# Point mutations in a minibinder against a PepSY domain-containing protein

The target is a PepSY domain-containing protein from *Mesorhizobium* sp. YM1C-6-2.

Target sequence: MTANPAPAQNFCAARAEMVKSLADKFKENPTAVGQIDGSAVIEVFVSEKGSWTILATDTNGQSCVVSAGEGFEFNVAALGEGA

Starting binder sequence: SMRFDMTIGGRSLVIDVDGDDVRYRASAPALERVAERSRPLLRRISRRARGPIEFEIPAKIRSARSRAERARMIERVGIQLMELILDAIEQALN

A model of the two together, with the target as the first chain:
Amino acid sequence: MTANPAPAQNFCAARAEMVKSLADKFKENPTAVGQIDGSAVIEVFVSEKGSWTILATDTNGQSCVVSAGEGFEFNVAALGEGA
Amino acid sequence: SMRFDMTIGGRSLVIDVDGDDVRYRASAPALERVAERSRPLLRRISRRARGPIEFEIPAKIRSARSRAERARMIERVGIQLMELILDAIEQALN
Repeated sequence: MTANPAPAQNFCAARAEMVKSLADKFKENPTAVGQIDGSAVIEVFVSEKGSWTILATDTNGQSCVVSAGEGFEFNVAALGEGA
Repeated sequence: SMRFDMTIGGRSLVIDVDGDDVRYRASAPALERVAERSRPLLRRISRRARGPIEFEIPAKIRSARSRAERARMIERVGIQLMELILDAIEQALN
């Protein structure tokens, strides 16, 4: 059992499973998406409480957690009510 | 080269980076400040990039009580998003 830093875990799974888990367990929803050098897709997920997770998905469709954190004053949806 | 296409609260910021040349178009002064604050890190990452990097960042904000508050919210959210995304890119380049 590898000891991991408390804020980050290196988990990998099929992208659909990862996305569902982020939404179900952490209420984290996609906020940004980008591609690096045509070889990896990076996606940023954020919750209303300010938790966040970054996934990297390879060309085989495997997504791994790059980093994750909390306590970030990231209030995209957390302050939200429509204009 | 890099391209970032951000929308926050109905305002847009598009940043194009080619080597050390950072150009942007912003529909609000708050987003001009986001771009300017991001310029040094954008240049550093551009020098390390091996191919194209493109991001789309469609973000929402809550309604604000005044124009001044809305501008501050757009700027704060924009800075936080850019820092998070650029840090993620930098980690991926390592």

All structures and outcomes here are computational predictions, with nothing measured in the laboratory.

## 1. Isoleucine 57 to lysine

The predicted interaction suffers greatly on mutating binder isoleucine 57 to lysine in the starting design, the initial reference. Ile57, on strand 4, rests against target Ala32, whereas the mutant cannot be placed reliably on the target. A charge probably suits this nonpolar contact poorly.

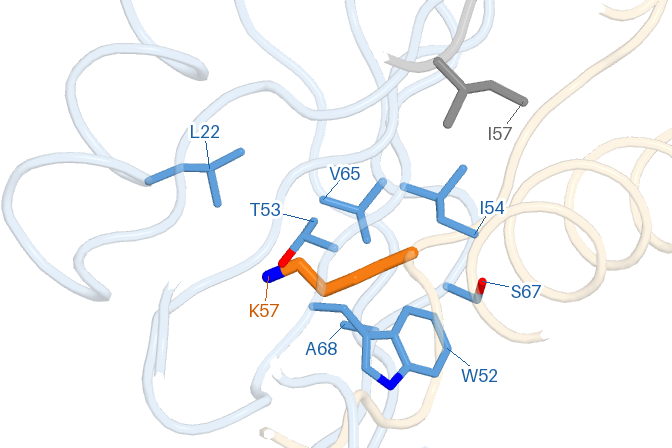
Isoleucine 57 (gray) to lysine (orange), superimposed on the reference pose, with target residues including Trp52, Ile54 and Val65 in blue. In every panel, a dashed line is a polar contact in that particular model; a bond that most other predictions lack is treated as absent in the text.

## 2. Arginine 62 to histidine

If arginine 62 is mutated to histidine, predicted binding stays about level. This binder loop residue grazes target Val76 before and Ala78 and Leu79 after, and neither contact seems to matter much.

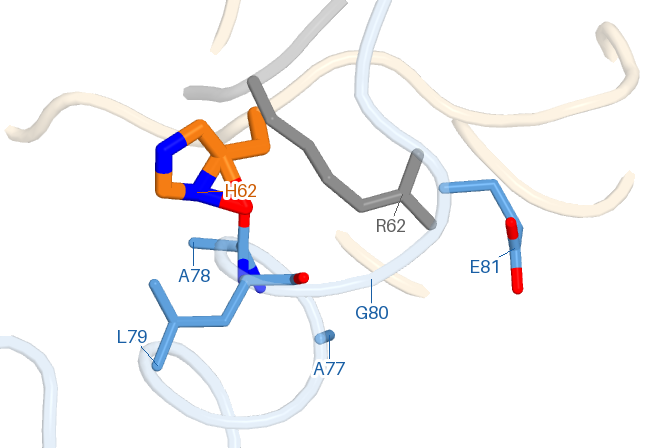
Arginine 62 to histidine, with target Ala77 through Glu81.

## 3. Isoleucine 57 to threonine

The binder with isoleucine 57 mutated to threonine is a far weaker predicted hit than the reference. Where Ile57 met target Ala32, the mutant yields no dependable binding arrangement. Threonine keeps the branched shape but is smaller and polar, suggesting that branching alone is insufficient.

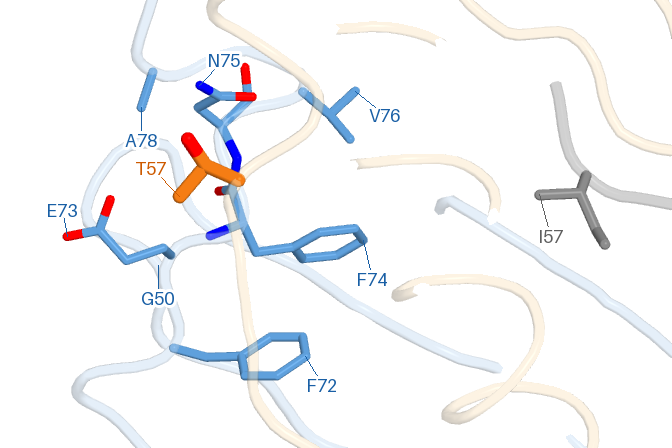
Isoleucine 57 to threonine, superimposed on the reference pose, with target residues including Phe72 through Val76.

## 4. Serine 63 to histidine

The serine 63 to histidine mutant and the reference are predicted to bind about equally. Ser63, in a binder loop, has no lasting contact with the target, and histidine only brushes target Ala78.

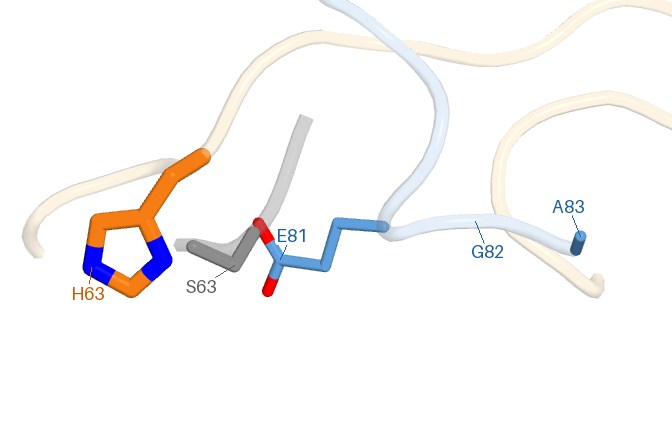
Serine 63 to histidine, with target Glu81, Gly82 and Ala83.

## 5. Isoleucine 57 to tyrosine

The isoleucine 57 to tyrosine mutant is modelled as a much weaker binder than the reference. Tyrosine still meets target Ala32 and also reaches Thr31, but binder Pro52 loses its backbone hydrogen bond with target Asp37. The bulky ring may disturb the strand's alignment.

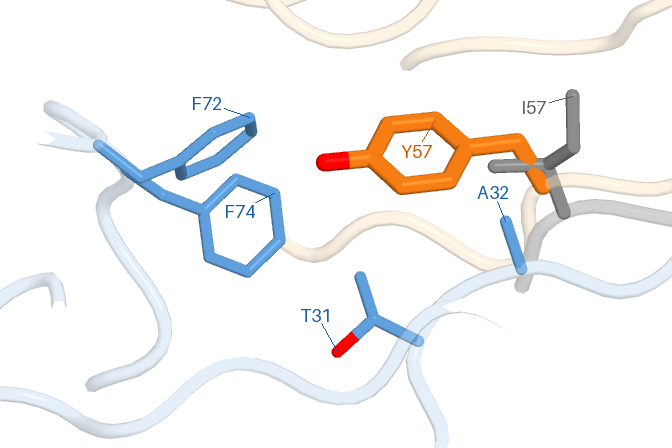
Isoleucine 57 to tyrosine, with target Thr31, Ala32, Phe72 and Phe74.

## 6. Glutamate 56 to valine

The predicted interaction is essentially unaffected by mutating glutamate 56 to valine. Either residue on binder strand 4 hydrogen-bonds to target Val33 backbone to backbone, which plausibly explains the tolerance.

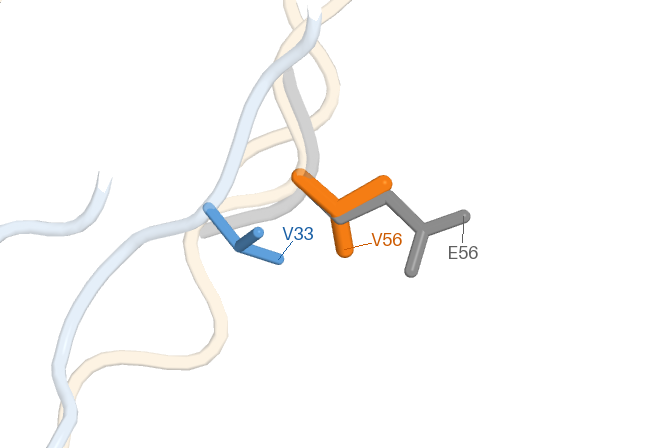
Glutamate 56 to valine, with target Val33.

## 7. Alanine 92 to histidine

If alanine 92 is mutated to histidine, predicted binding goes up, and this mutant becomes the reference. Ala92, on binder helix 2, scarcely reaches target Ile36 and Ile42. Histidine lies against target Ile36 and hydrogen-bonds to Ser39, so its polar ring appears to suit a spot where nonpolar and polar groups adjoin.

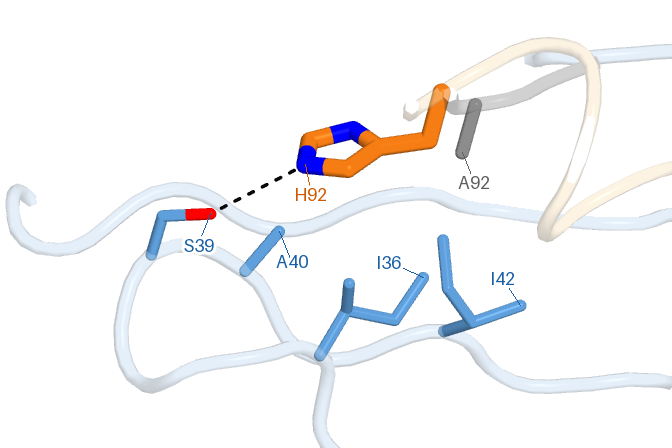
Alanine 92 to histidine, with target Ile36, Ser39, Ala40 and Ile42.

## 8. Arginine 11 to asparagine

Set against the reference, the arginine 11 to asparagine mutant is expected to bind about the same. Consistent with this, neither residue at this position on binder strand 2 makes a sustained target contact.

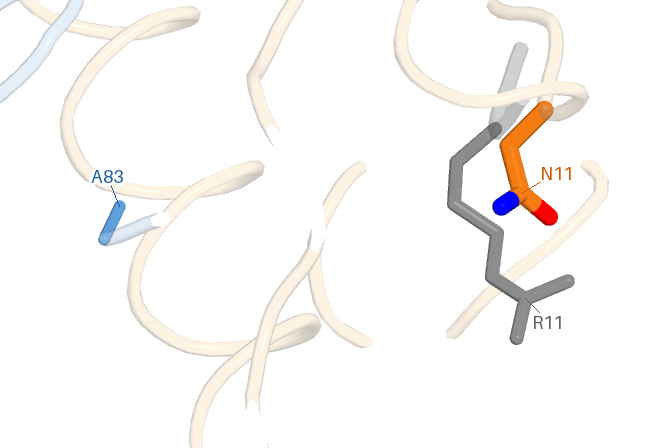
Arginine 11 to asparagine, with target Ala83.

## 9. Glycine 51 to serine

The glycine 51 to serine mutant is a weaker predicted binder than the reference. In this binder loop, serine presses against target Asp37, which glycine only skims. Elsewhere, binder Arg76 stops packing against target Glu73. That loss may contribute, but the local contacts do not explain the decline.

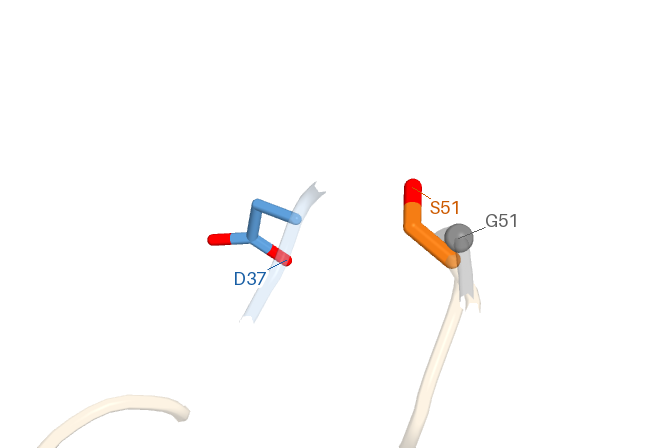
Glycine 51 to serine, with target Asp37.

## 10. Glutamate 56 to arginine

Following mutation of glutamate 56 to arginine, the target is predicted to be bound better, making this mutant the reference. The backbone hydrogen bond with target Val33 is unchanged, so the contacts do not account for the gain. Since valine removed the negative charge without benefit, longer-range effects of the positive charge are one possibility.

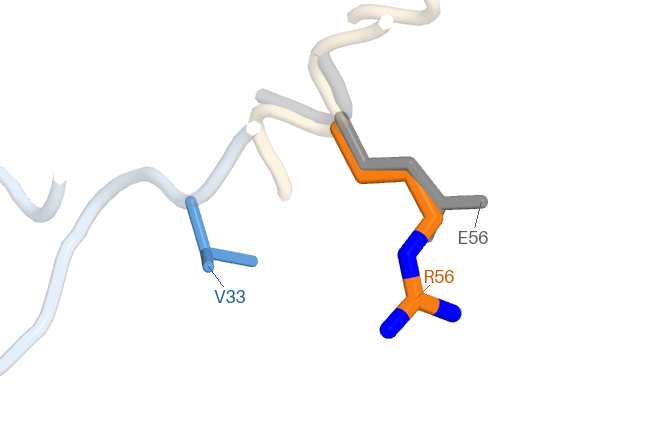
Glutamate 56 to arginine, with target Val33.

## 11. Leucine 93 to isoleucine

The modelled interaction suffers on mutating leucine 93 to isoleucine. Both residues, on binder helix 2, make only glancing contact with target Ile36, and the mutant adds packing between binder Arg62 and target Asn75. These contacts leave the decline unexplained.

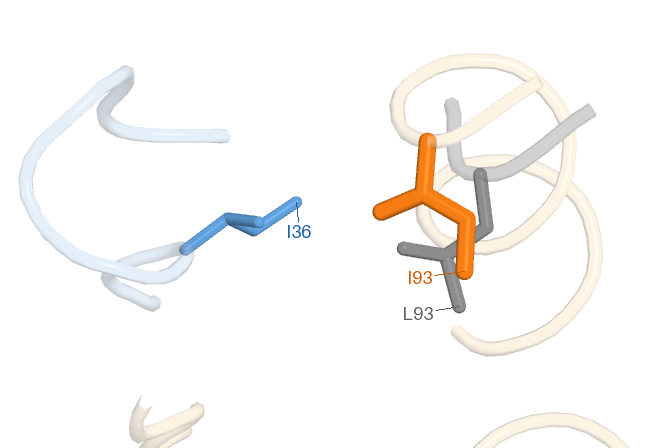
Leucine 93 to isoleucine, with target Ile36.

## 12. Glutamine 80 to asparagine

If glutamine 80 is shortened to asparagine, predicted binding goes down. Gln80, on binder helix 2, lies against target Phe72 and Glu73 and hydrogen-bonds to the Glu73 backbone. Asparagine retains only the Phe72 contact, probably for lack of reach.

Binder Leu84 gains contacts with target Val44 and Ile54. However, binder Arg76 loses its salt bridge with target Glu73, binder Val77 leaves target Phe72, and binder His92 no longer bonds to target Ser39.

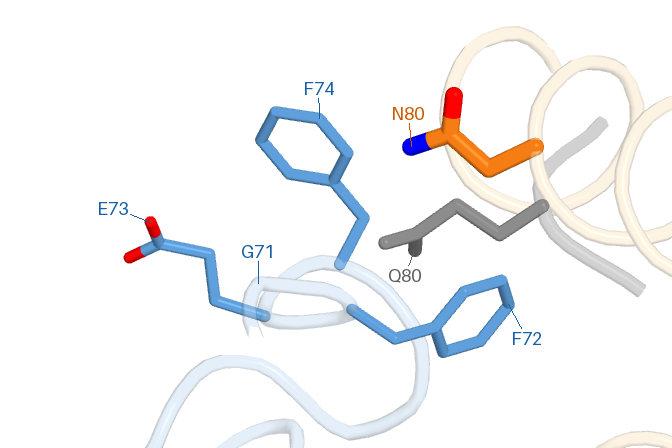
Glutamine 80 to asparagine, with target Gly71 through Phe74.

## 13. Alanine 88 to tryptophan

The binder with alanine 88 mutated to tryptophan is a weaker predicted hit than the reference. Ala88, on helix 2, sits against target Ile54, while tryptophan also covers target Ile36, Ile42 and Val66. The binder's Gly51 backbone gains a hydrogen bond to target Asp37.

Meanwhile, binder Val77 and Ile85 part from target Phe72 and Ala32, respectively, and binder His92 loses its bond to target Ser39. Losses spread along the helix suggest that the large ring shifts it.

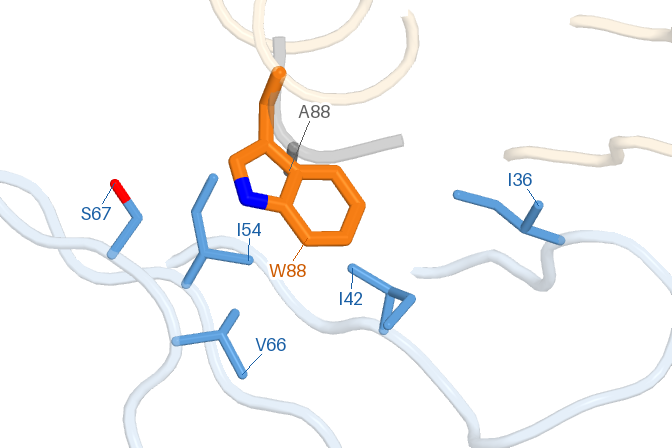
Alanine 88 to tryptophan, with target Ile36, Ile42, Ile54 and Val66.

## 14. Leucine 81 to lysine

Compared with the reference, the leucine 81 to lysine mutant is predicted to bind far more weakly. Leu81, on binder helix 2, nestles against target Thr31 and Phe72, whereas lysine offers only a hydrogen bond to Thr31.

Binder Val77 loses target Phe72 and binder His92 its bond to target Ser39, although binder Leu84 and His92 pick up target Val44 and Ile42, respectively. Replacing nonpolar packing with a charge is the likely cost.

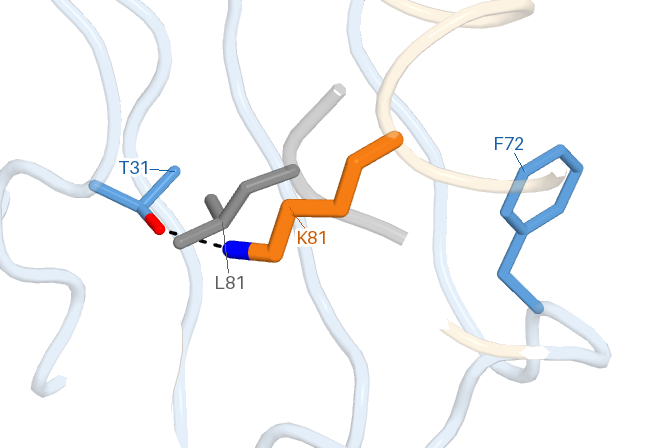
Leucine 81 to lysine, with target Thr31 and Phe72.

## 15. Phenylalanine 55 to tryptophan

The phenylalanine 55 to tryptophan mutant is computed to be a weaker binder than the reference. Phe55, on binder strand 4, covers target Val33, Gly34 and Ile42. Tryptophan adds target Ala32 and Val44, and binder Gln80 gains a hydrogen bond to the target Gly71 backbone. The added contacts do not explain the result, though the larger ring may fit less comfortably.

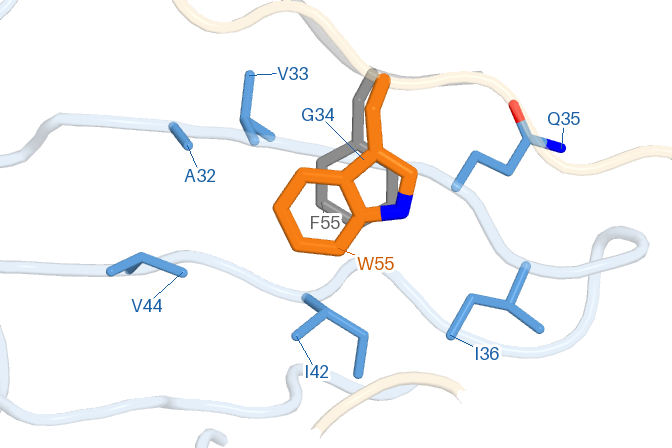
Phenylalanine 55 to tryptophan, with target Ala32 through Ile36, Ile42 and Val44.

## 16. Isoleucine 53 to glutamine

Following mutation of isoleucine 53 to glutamine, the target is expected to be bound far worse than by the reference. On binder strand 4, both residues contact target Ile36, and glutamine also hydrogen-bonds to the target Asp37 backbone.

Binder Phe55 now reaches target Ile36, but binder Pro52 and His92 lose their hydrogen bonds with target Asp37 and Ser39, respectively. The amide may compete with backbone pairing while making a poorer partner for a nonpolar side chain.

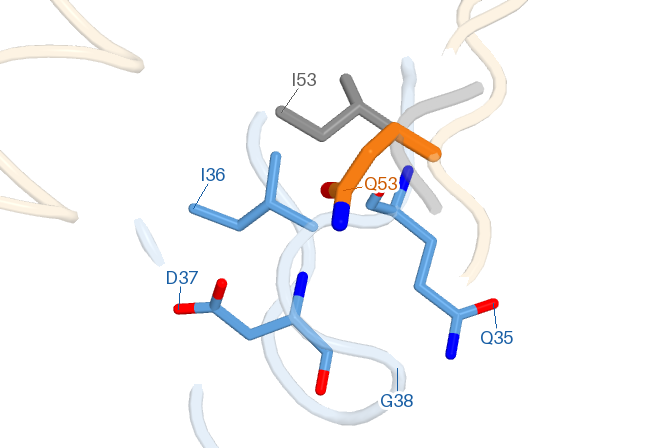
Isoleucine 53 to glutamine, with target Gln35 through Gly38.

## 17. Glycine 51 to lysine

The predicted interaction is largely unaffected by mutating glycine 51 to lysine. Lysine settles against target Asp37, which glycine hardly meets. Binder His92 switches its hydrogen bond from target Ser39 to Asp37, while binder Pro52 loses its backbone bond to that aspartate. Gains and losses may cancel, perhaps helped by a positive charge that serine lacks.

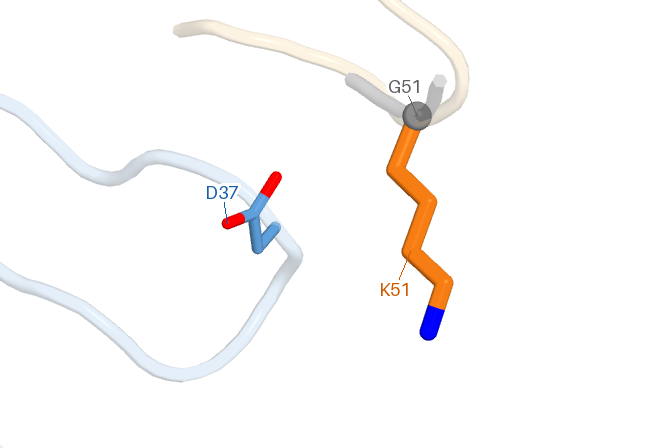
Glycine 51 to lysine, with target Asp37.

## 18. Leucine 81 to tyrosine

If leucine 81 is mutated to tyrosine, predicted binding rises, and the mutation is kept. Tyrosine preserves the packing against target Thr31 and Phe72, extends it to Ala32 and hydrogen-bonds to Thr31. The binder's Pro52 backbone gains a bond to target Gln35, while binder Ile85 loses target Ala32.

Lysine also bonded to target Thr31, so the benefit probably depends on supplying the polar group from an uncharged ring that maintains packing.

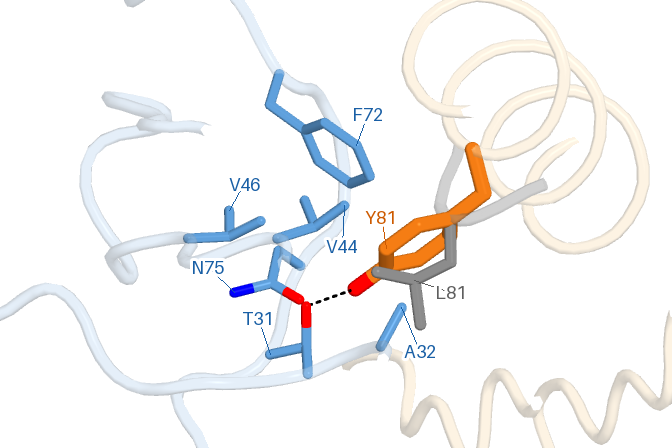
Leucine 81 to tyrosine, with target residues including Thr31, Ala32 and Phe72.

## Final design and target preferences

The best design carries alanine 92 to histidine, glutamate 56 to arginine and leucine 81 to tyrosine. Its interface is modelled with confidence, and it is predicted to bind far better than the starting design.

Final binder sequence: SMRFDMTIGGRSLVIDVDGDDVRYRASAPALERVAERSRPLLRRISRRARGPIEFRIPAKIRSARSRAERARMIERVGIQYMELILDAIEQHLN

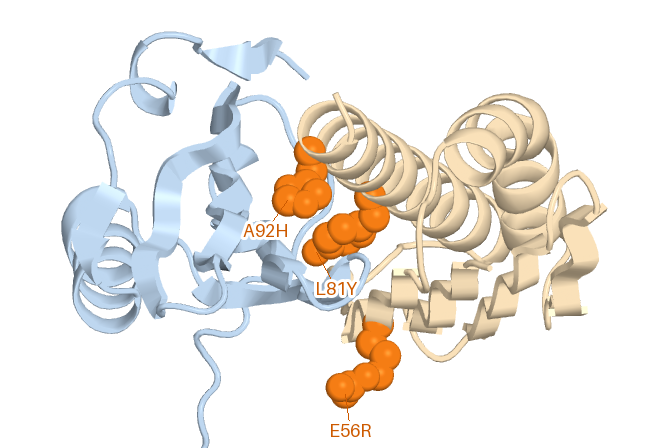
The final complex, with the target pale blue, the binder pale orange and side chains differing from the start as orange spheres.

The predictions favor a binder whose backbone at positions 52, 54 and 56 pairs with target Asp37, Gln35 and Val33. Alternating with these, nonpolar binder Ile53, Phe55 and Ile57 cover target Ile36, Ile42 and Ala32, and each outperforms every replacement tried. Arginine is preferred at binder position 56, for uncertain reasons.

On binder helix 2, they favor glutamine's reach at 80, an aromatic ring with a hydroxyl at 81, a small residue at 88 and histidine's polar ring at 92. Binder Met73, Val77, Leu84 and Ile89 add nonpolar packing, and binder Arg76 forms a salt bridge with target Glu73, although none of these is varied here.

The predictions disfavor polar replacements at binder positions 53 and 57, lysine at 81, a shorter amide at 80 and tryptophan at 55 or 88, even where it adds contacts. Serine at 51 and isoleucine at 93 are also best avoided, for less evident reasons.